# Editing a minibinder against NlpE

The target is the copper resistance protein NlpE from Acinetobacter.

Target sequence: MKKYILKSLGLTMVLSALVACQTTPMPQKNAALGLLICEPNELCPIVQVSWNGQALDHVAIKVSLDSVQQNYDIQKITFSNGTEELSYGPTAKTTNRMYFGMHRSQNNFSIPTSLVHTLKGDNISMSVHTNQGTLERYIYKSGQESLIFQQLKSIRVQK

Starting binder: QNFLMSKEERKRYFRRRLPPEYRRDIDRVYSSDDPEEKERIARRMFRRFLRQVESGGRRAFARHQNQLSLFALFMDMVDPRAFQ

This is the structural model for those sequences.
Amino acid sequence: MKKYILKSLGLTMVLSALVACQTTPMPQKNAALGLLICEPNELCPIVQVSWNGQALDHVAIKVSLDSVQQNYDIQKITFSNGTEELSYGPTAKTTNRMYFGMHRSQNNFSIPTSLVHTLKGDNISMSVHTNQGTLERYIYKSGQESLIFQQLKSIRVQK
Amino acid sequence: QNFLMSKEERKRYFRRRLPPEYRRDIDRVYSSDDPEEKERIARRMFRRFLRQVESGGRRAFARHQNQLSLFALFMDMVDPRAFQ
């Protein structure tokens, strides 16, 4: 591993570690569940990243929006490093249900693991496109790590 | 196993980020082996939080959007099957 690659590998290492962990024939494990980086007045998506216990070309991402006021139709997600953008449509329809008195809107996405090779940089965002507008939130921002980023980074260390 | 974060890591995370008045309830949730007890405690915590925010009106809701999401994550991590 060259020093340039090591310095810029936050997201890259996370997805590569998922591939490396698949060799054991055990029941499916969920990997990571957390928030993005959000300000106090921002609706903050909850993101789950999971895999089926095998090395895969894709990971499953579930996105949840919780609001006391309204439902959302979650239509697309976009990953960006500020110069490059990659967008993905959902694999299902948005579900809406009541969750502890909040409106919970959820949808699912299948994301290629090759995304890690495309998105490098100091600021990595995930935008959730909805019928109510687009929520741009950060996975990693100038050294600040989202909870989801912290968990995915730790997989690399455990191997 | 459903989460990469251990039970102790989750407890520490929420103790630091939810308002301090919830720390006893957080500890009770993570010490309990009864899923129904965990849900009752979590639901009571959330109702208490909503009442405090509602008393502040619609501007309080806007200021506490991130906290609502944090409570939702807490509840997801109390019952990992609910998010599956």

All structures and outcomes here are computed with a structural model, so the effects are plausible but untested by measurement.

## The binder's N-terminus and the target's Cys38–Cys44 loop

Problem: If N2Q goes into the binder, is the predicted complex more or less stable?

Solution: About equally stable. Asn2, in the binder's N-terminal loop, only grazes target Asn30 and Ala31. The longer glutamine reaches target Gln28 without evident benefit, so Asn2 stays.

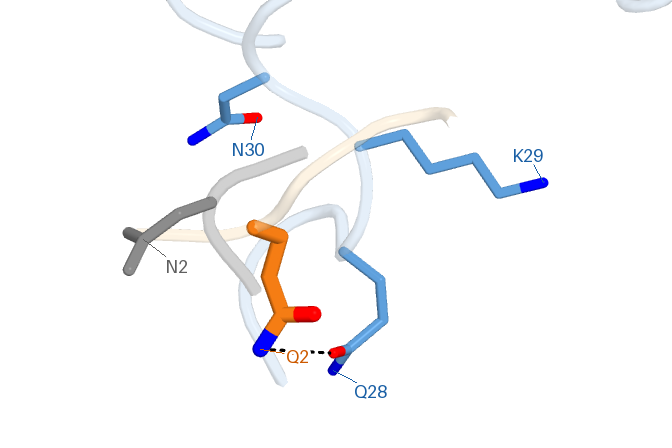
N2Q near target Gln28, Lys29 and Asn30, with the old side chain gray, the new one orange and target residues blue. The close-ups each come from a single predicted structure, whose polar contacts are dashed; the text counts only contacts that most of the models share.

Problem: Could you tell me whether N66K improves the predicted affinity?

Solution: Yes, it does. Binder Asn66, in helix 4, lies against target Glu39 and Pro40 and hydrogen bonds to the backbones of Cys38, Pro40 and Glu42. Lysine keeps all this and also packs against Cys38. A longer, positive side chain plausibly suits this acidic loop, although no salt bridge appears. N66K is carried forward.

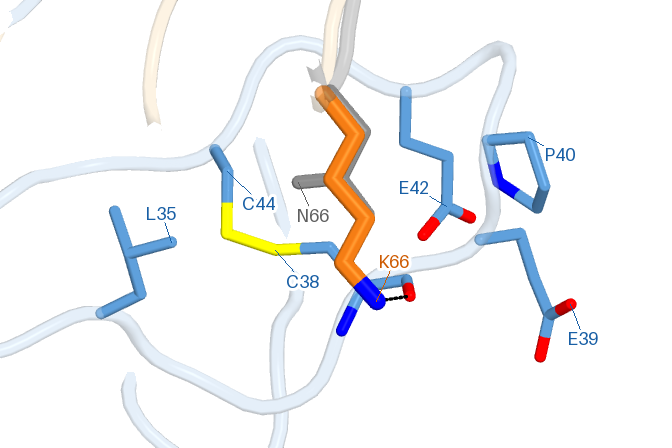
N66K beside target Cys38, Glu39, Pro40 and Glu42.

## Helices 3 and 4 and the binder's tail

Problem: With L50M+E54R+L70T, is the binder predicted to become less sticky?

Solution: No, equally sticky. In binder helix 3, position 50 only brushes the target and position 54 makes no lasting contact, before or after. In helix 4, the smaller threonine loosens Leu70's packing against target Leu35, with no apparent net cost. The edits are dropped.

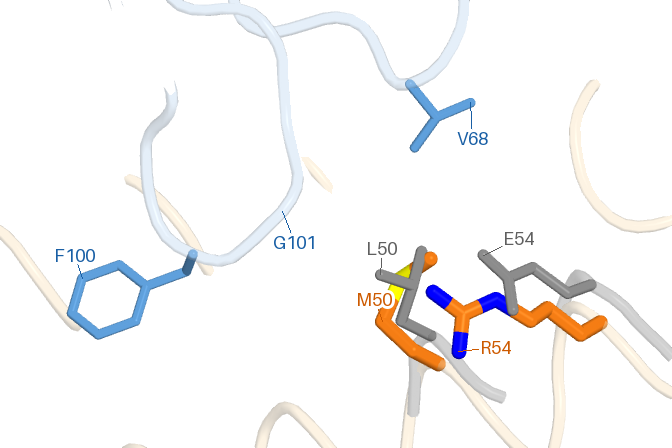
L50M and E54R, shown with target Val68, Phe100 and Gly101.

Problem: Does F46Q+A62Q+S69K improve predicted binding?

Solution: No, it makes binding worse. Binder Phe46, in helix 3, covers target Phe100 and Met102, whereas polar glutamine reaches only Phe100. In helix 4, Lys69 trades serine's hydrogen bond to the target's Cys44 backbone for one to Glu42's, and position 62 remains marginal. Either the lost hydrophobic cover or the displaced bond could be responsible.

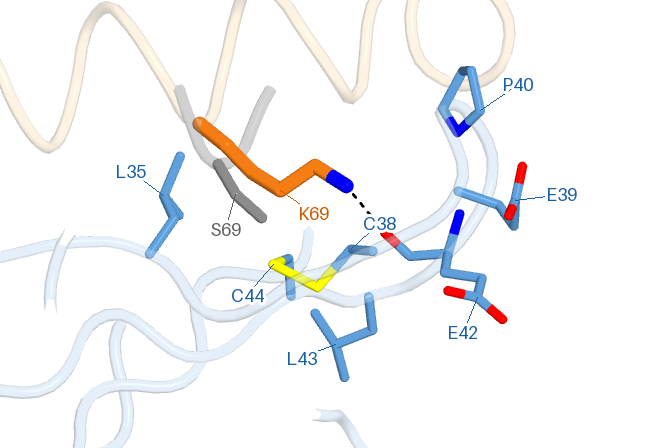
S69K beside target Glu42, Leu43 and Cys44.

Problem: If K66R+M75G+F83W goes in, is the modelled complex more or less stable?

Solution: About equally stable. Binder Arg66 reproduces lysine's contacts. Glycine gives up most of Met75's packing from helix 4 onto target Tyr99 and Phe100. In the binder's tail, Phe83 hardly meets the target in this model, while tryptophan settles against target Leu33 and Gln48. Loss and gain may cancel, and the variant is set aside.

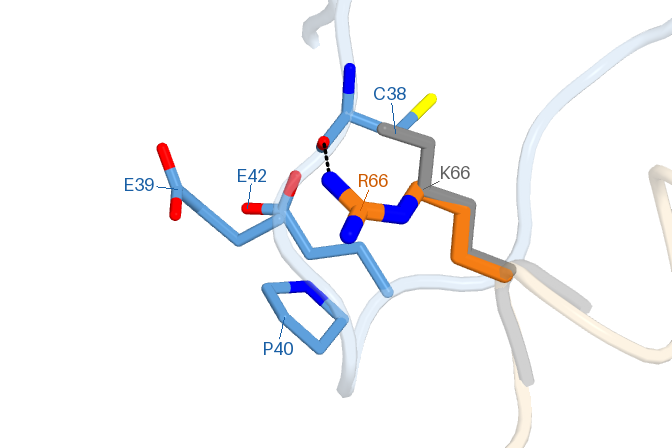
K66R beside target Cys38, Glu39, Pro40 and Glu42.

Problem: I'd be obliged to know whether L68I+S69L+F83Y improves the predicted affinity.

Solution: No, it drops. Binder Ile68, in helix 4, meets target Met102 as leucine does, and Tyr83 gains packing and hydrogen bonds on the target's strands around Ile46 and Lys62. Leu69, however, cannot make serine's hydrogen bond to the target's Cys44 backbone. Both variants that replace Ser69 fare worse, which suggests that this bond matters, though neither isolates it.

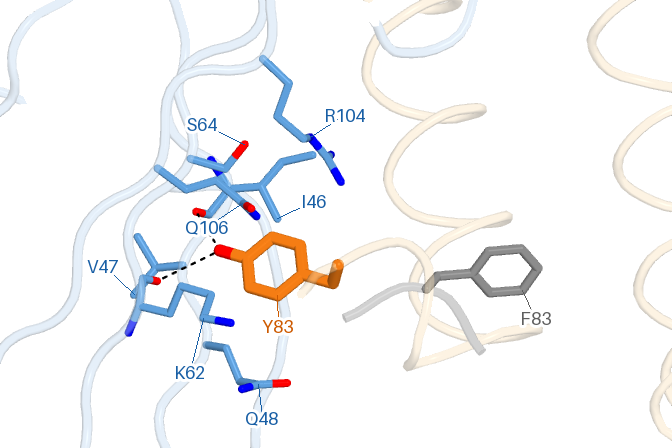
F83Y among target Ile46, Gln48, Lys62 and Ser64, with the old binder laid onto the new pose.

## The N-terminal region and the target's Phe100 patch

Problem: With N2Q added to the Lys66 design, is the binder predicted to be less sticky?

Solution: No, equally sticky. Here binder Asn2 hydrogen bonds to target Gln28 and pairs its backbone with Lys29 and Ala31. Glutamine keeps only the Ala31 pairing, so the other bonds seem to contribute little.

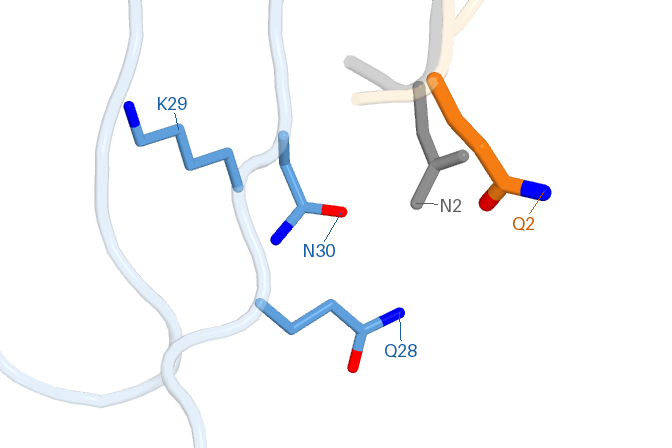
N2Q beside target Gln28, Lys29 and Asn30.

Problem: Does Y13W+A62E+M75V improve predicted binding?

Solution: Yes. In binder helix 1, tryptophan offers target Leu147 a broader ring than tyrosine does. Glu62, like alanine, only skims the target near Pro40. The shorter Val75 leaves target Tyr99 but holds Phe100, which binder Arg47 and Leu50 now also pack against. Fuller burial of that exposed ring may explain the gain, but no single edit can be credited. All three join Lys66 in the best design so far.

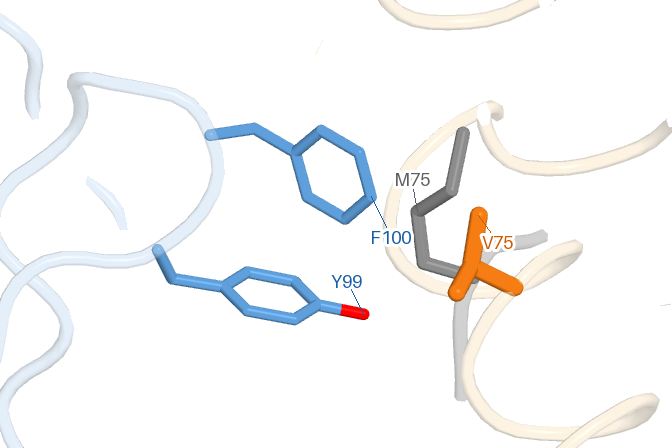
M75V beside target Tyr99 and Phe100.

Problem: If L4N+F46M+V75I goes in, is the predicted complex more or less stable?

Solution: Less stable. Leu4, in the binder's N-terminal loop, packs against target Trp51 and Gln151 and pairs its backbone with Ala31. Asparagine loses all of this, binder Asn2 and Met5 lose contacts too, and the pose shifts. Met46 keeps phenylalanine's partners, and Ile75 adds target Tyr99. Losing a hydrophobic anchor at position 4 is one likely contributor.

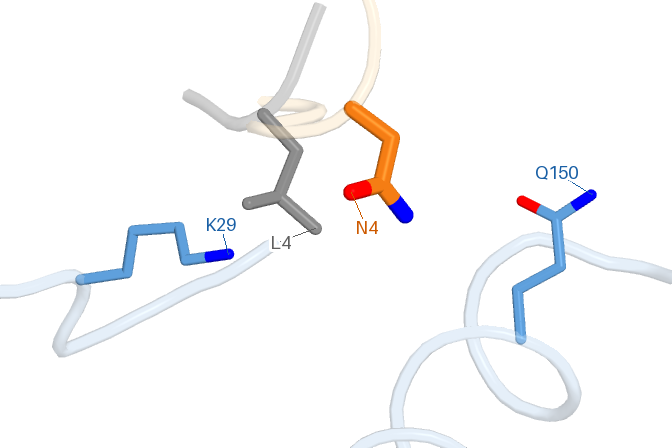
L4N near target Lys29 and Gln150, with the old binder laid onto the new pose.

Problem: Can you tell me whether E54R alone improves the predicted affinity?

Solution: No, it holds steady. Binder Glu54 has no lasting target contact, and arginine merely grazes target Phe100. The position is probably too peripheral for its charge to matter, so Glu54 stays.

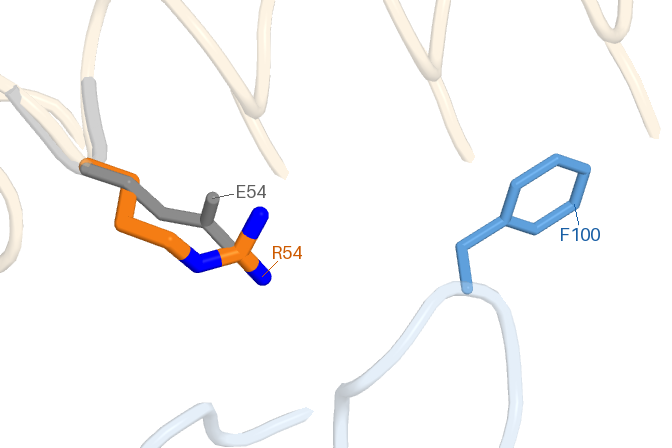
E54R near target Phe100.

Problem: With R47E+Q65V+V75I, is the binder expected to become less sticky?

Solution: Yes, less sticky. Binder Arg47, in helix 3, lies against target Phe100. Glutamate, shorter and less suited to an aromatic face, loses that contact, and binder Leu50 lets go too. In helix 4, Val65 retains glutamine's packing but cannot hydrogen bond through its side chain to the target's Asn41 backbone. Ile75 again reaches target Tyr99, without rescuing the variant.

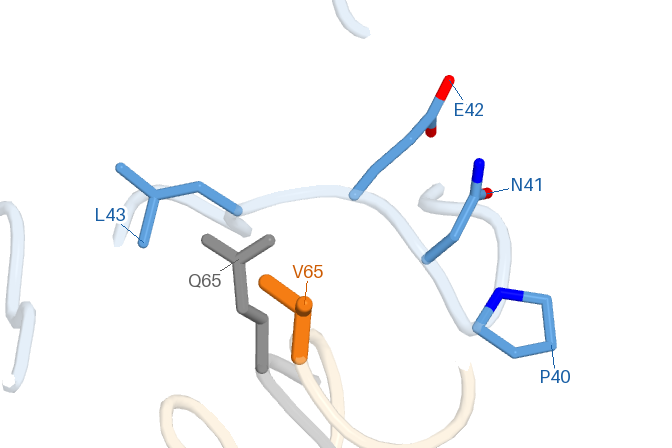
Q65V beside target Pro40, Asn41, Glu42 and Leu43.

Problem: Does F46M by itself improve predicted binding?

Solution: No, it makes binding worse. Methionine still meets target Phe100 and Met102, but binder Arg47 and Leu50 both come off Phe100. The rigid ring of Phe46 may help organize this cluster better than a flexible chain can.

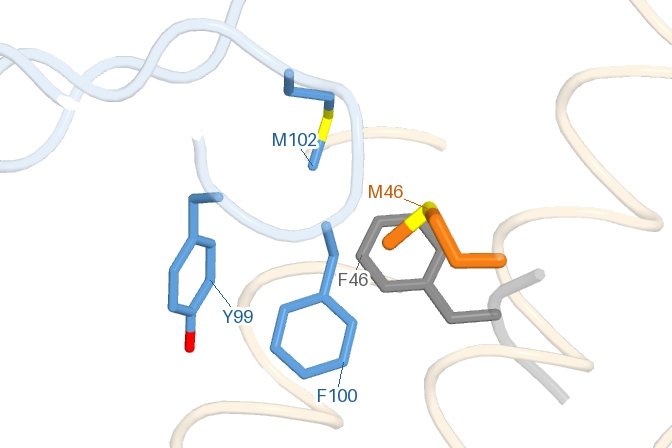
F46M beside target Tyr99, Phe100 and Met102.

## The binder's termini and helix 4

Problem: If L4Q+Q65H+A72M goes in, is the modelled complex more or less stable?

Solution: Less stable. Binder Gln4 hydrogen bonds with target Ala31 and Gln151 but loses leucine's packing on Trp51. His65 lacks glutamine's bond to the target's Asn41 backbone. In helix 4, Met72 presses against target Asp66, Tyr99 and Met102, which alanine only brushes, while binder Arg47 and Leu50 leave Phe100. The new contacts apparently fail to repay the losses.

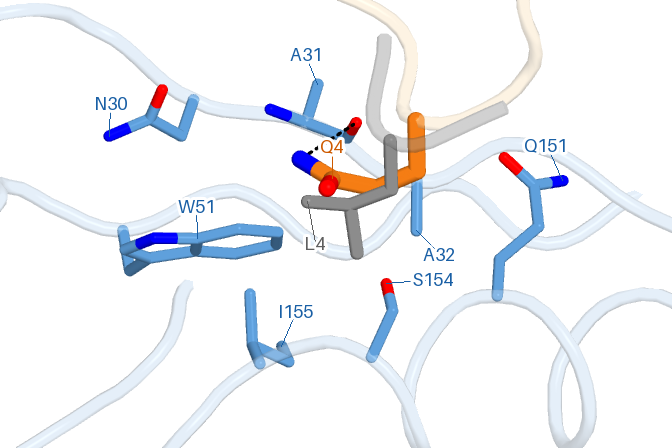
L4Q among target Ala31, Trp51, Gln151 and Ile155.

Problem: Would you tell me whether N2Q improves the predicted affinity of the best design so far?

Solution: No, it is steady. Binder Asn2 pairs its backbone with target Lys29 and Ala31, whereas glutamine only skims that stretch. Once again the choice of amide seems unimportant.

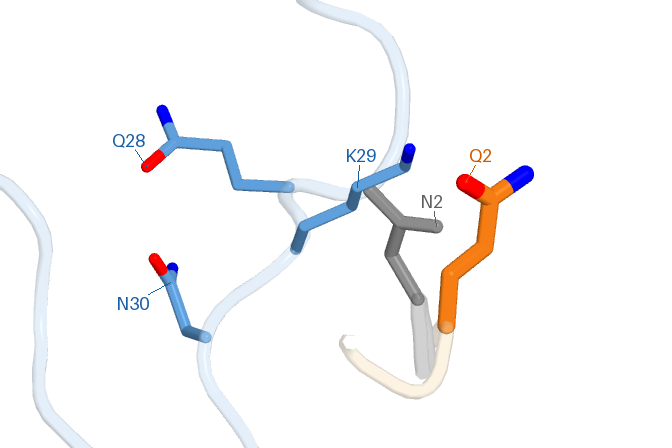
N2Q near target Gln28, Lys29 and Asn30.

Problem: With W13Y+F46M+F83L, is the binder predicted to be less sticky?

Solution: No, equally sticky. Binder Tyr13 still meets target Leu147, and with Met46, binder Arg47 and Leu50 again leave target Phe100. Phe83 here spans the target's strands, including Leu33, Ile46 and Lys62, while the smaller leucine rests on Ala31 and Gln48. The contacts do not explain why F46M's penalty disappears in this combination. The variant is not kept.

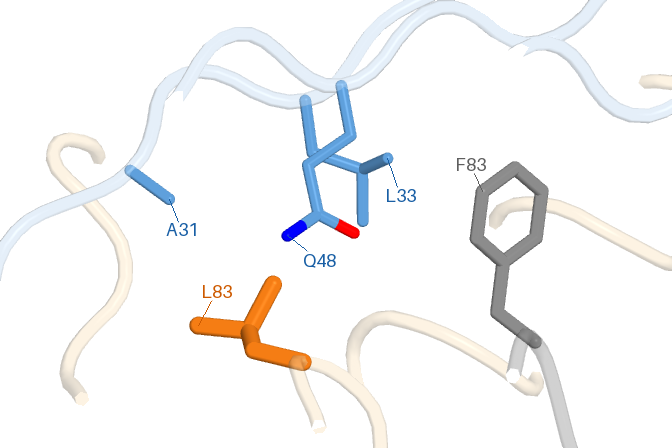
F83L near target Ala31, Leu33 and Gln48, with the old binder laid onto the new pose.

Problem: Does H64N improve predicted binding?

Solution: No, it is roughly neutral. Histidine and asparagine at this position in binder helix 4 both just graze target Pro40, so there is probably little to gain or lose. His64 stays.

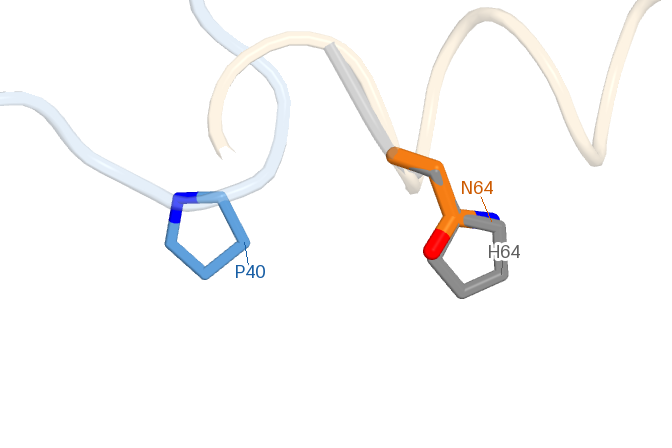
H64N near target Pro40.

## What NlpE wants from a binder

The best design overall carries Y13W+A62E+N66K+M75V and is predicted to bind better than the starting binder, with a confidently modelled interface.

Final binder: QNFLMSKEERKRWFRRRLPPEYRRDIDRVYSSDDPEEKERIARRMFRRFLRQVESGGRRAFERHQKQLSLFALFVDMVDPRAFQ

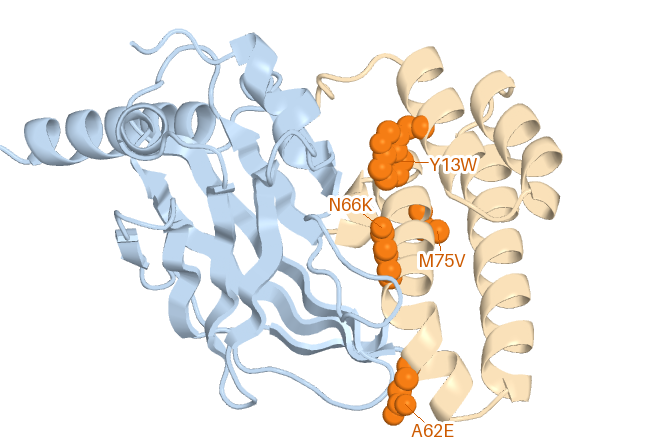
The whole final complex, with the target pale blue, the binder pale orange and side chains that differ from the start as orange spheres.

Along the target's Cys38–Cys44 loop, the predictions favor a long, positive side chain at binder position 66. Lysine is the only edit that helps on its own, and arginine makes the same contacts. They also favor Gln65 and Ser69, whose side chains bond to the loop's backbone, though these were replaced only alongside other edits.

Around target Phe100, they favor aromatic Phe46, supported by Arg47, Leu50 and a compact Val75. Toward the binder's N-terminus, they favor hydrophobic Leu4 against target Trp51 and Gln151, and an aromatic residue at 13 against target Leu147.

Binder Phe3, Leu73 and Met77 cover target Leu33, and binder Asp76 forms a salt bridge with target Arg104, but no variant tests them. Binder Phe83 packs broadly in the final model, yet variants with tryptophan or leucine there hold level. The edits tried at binder positions 2, 54 and 64 make little difference.

The predictions argue against giving up the ring at binder position 46 and, more tentatively, against polar residues at 4, glutamate at 47, isoleucine at 75, and losing the side-chain hydrogen bonds at 65 and 69.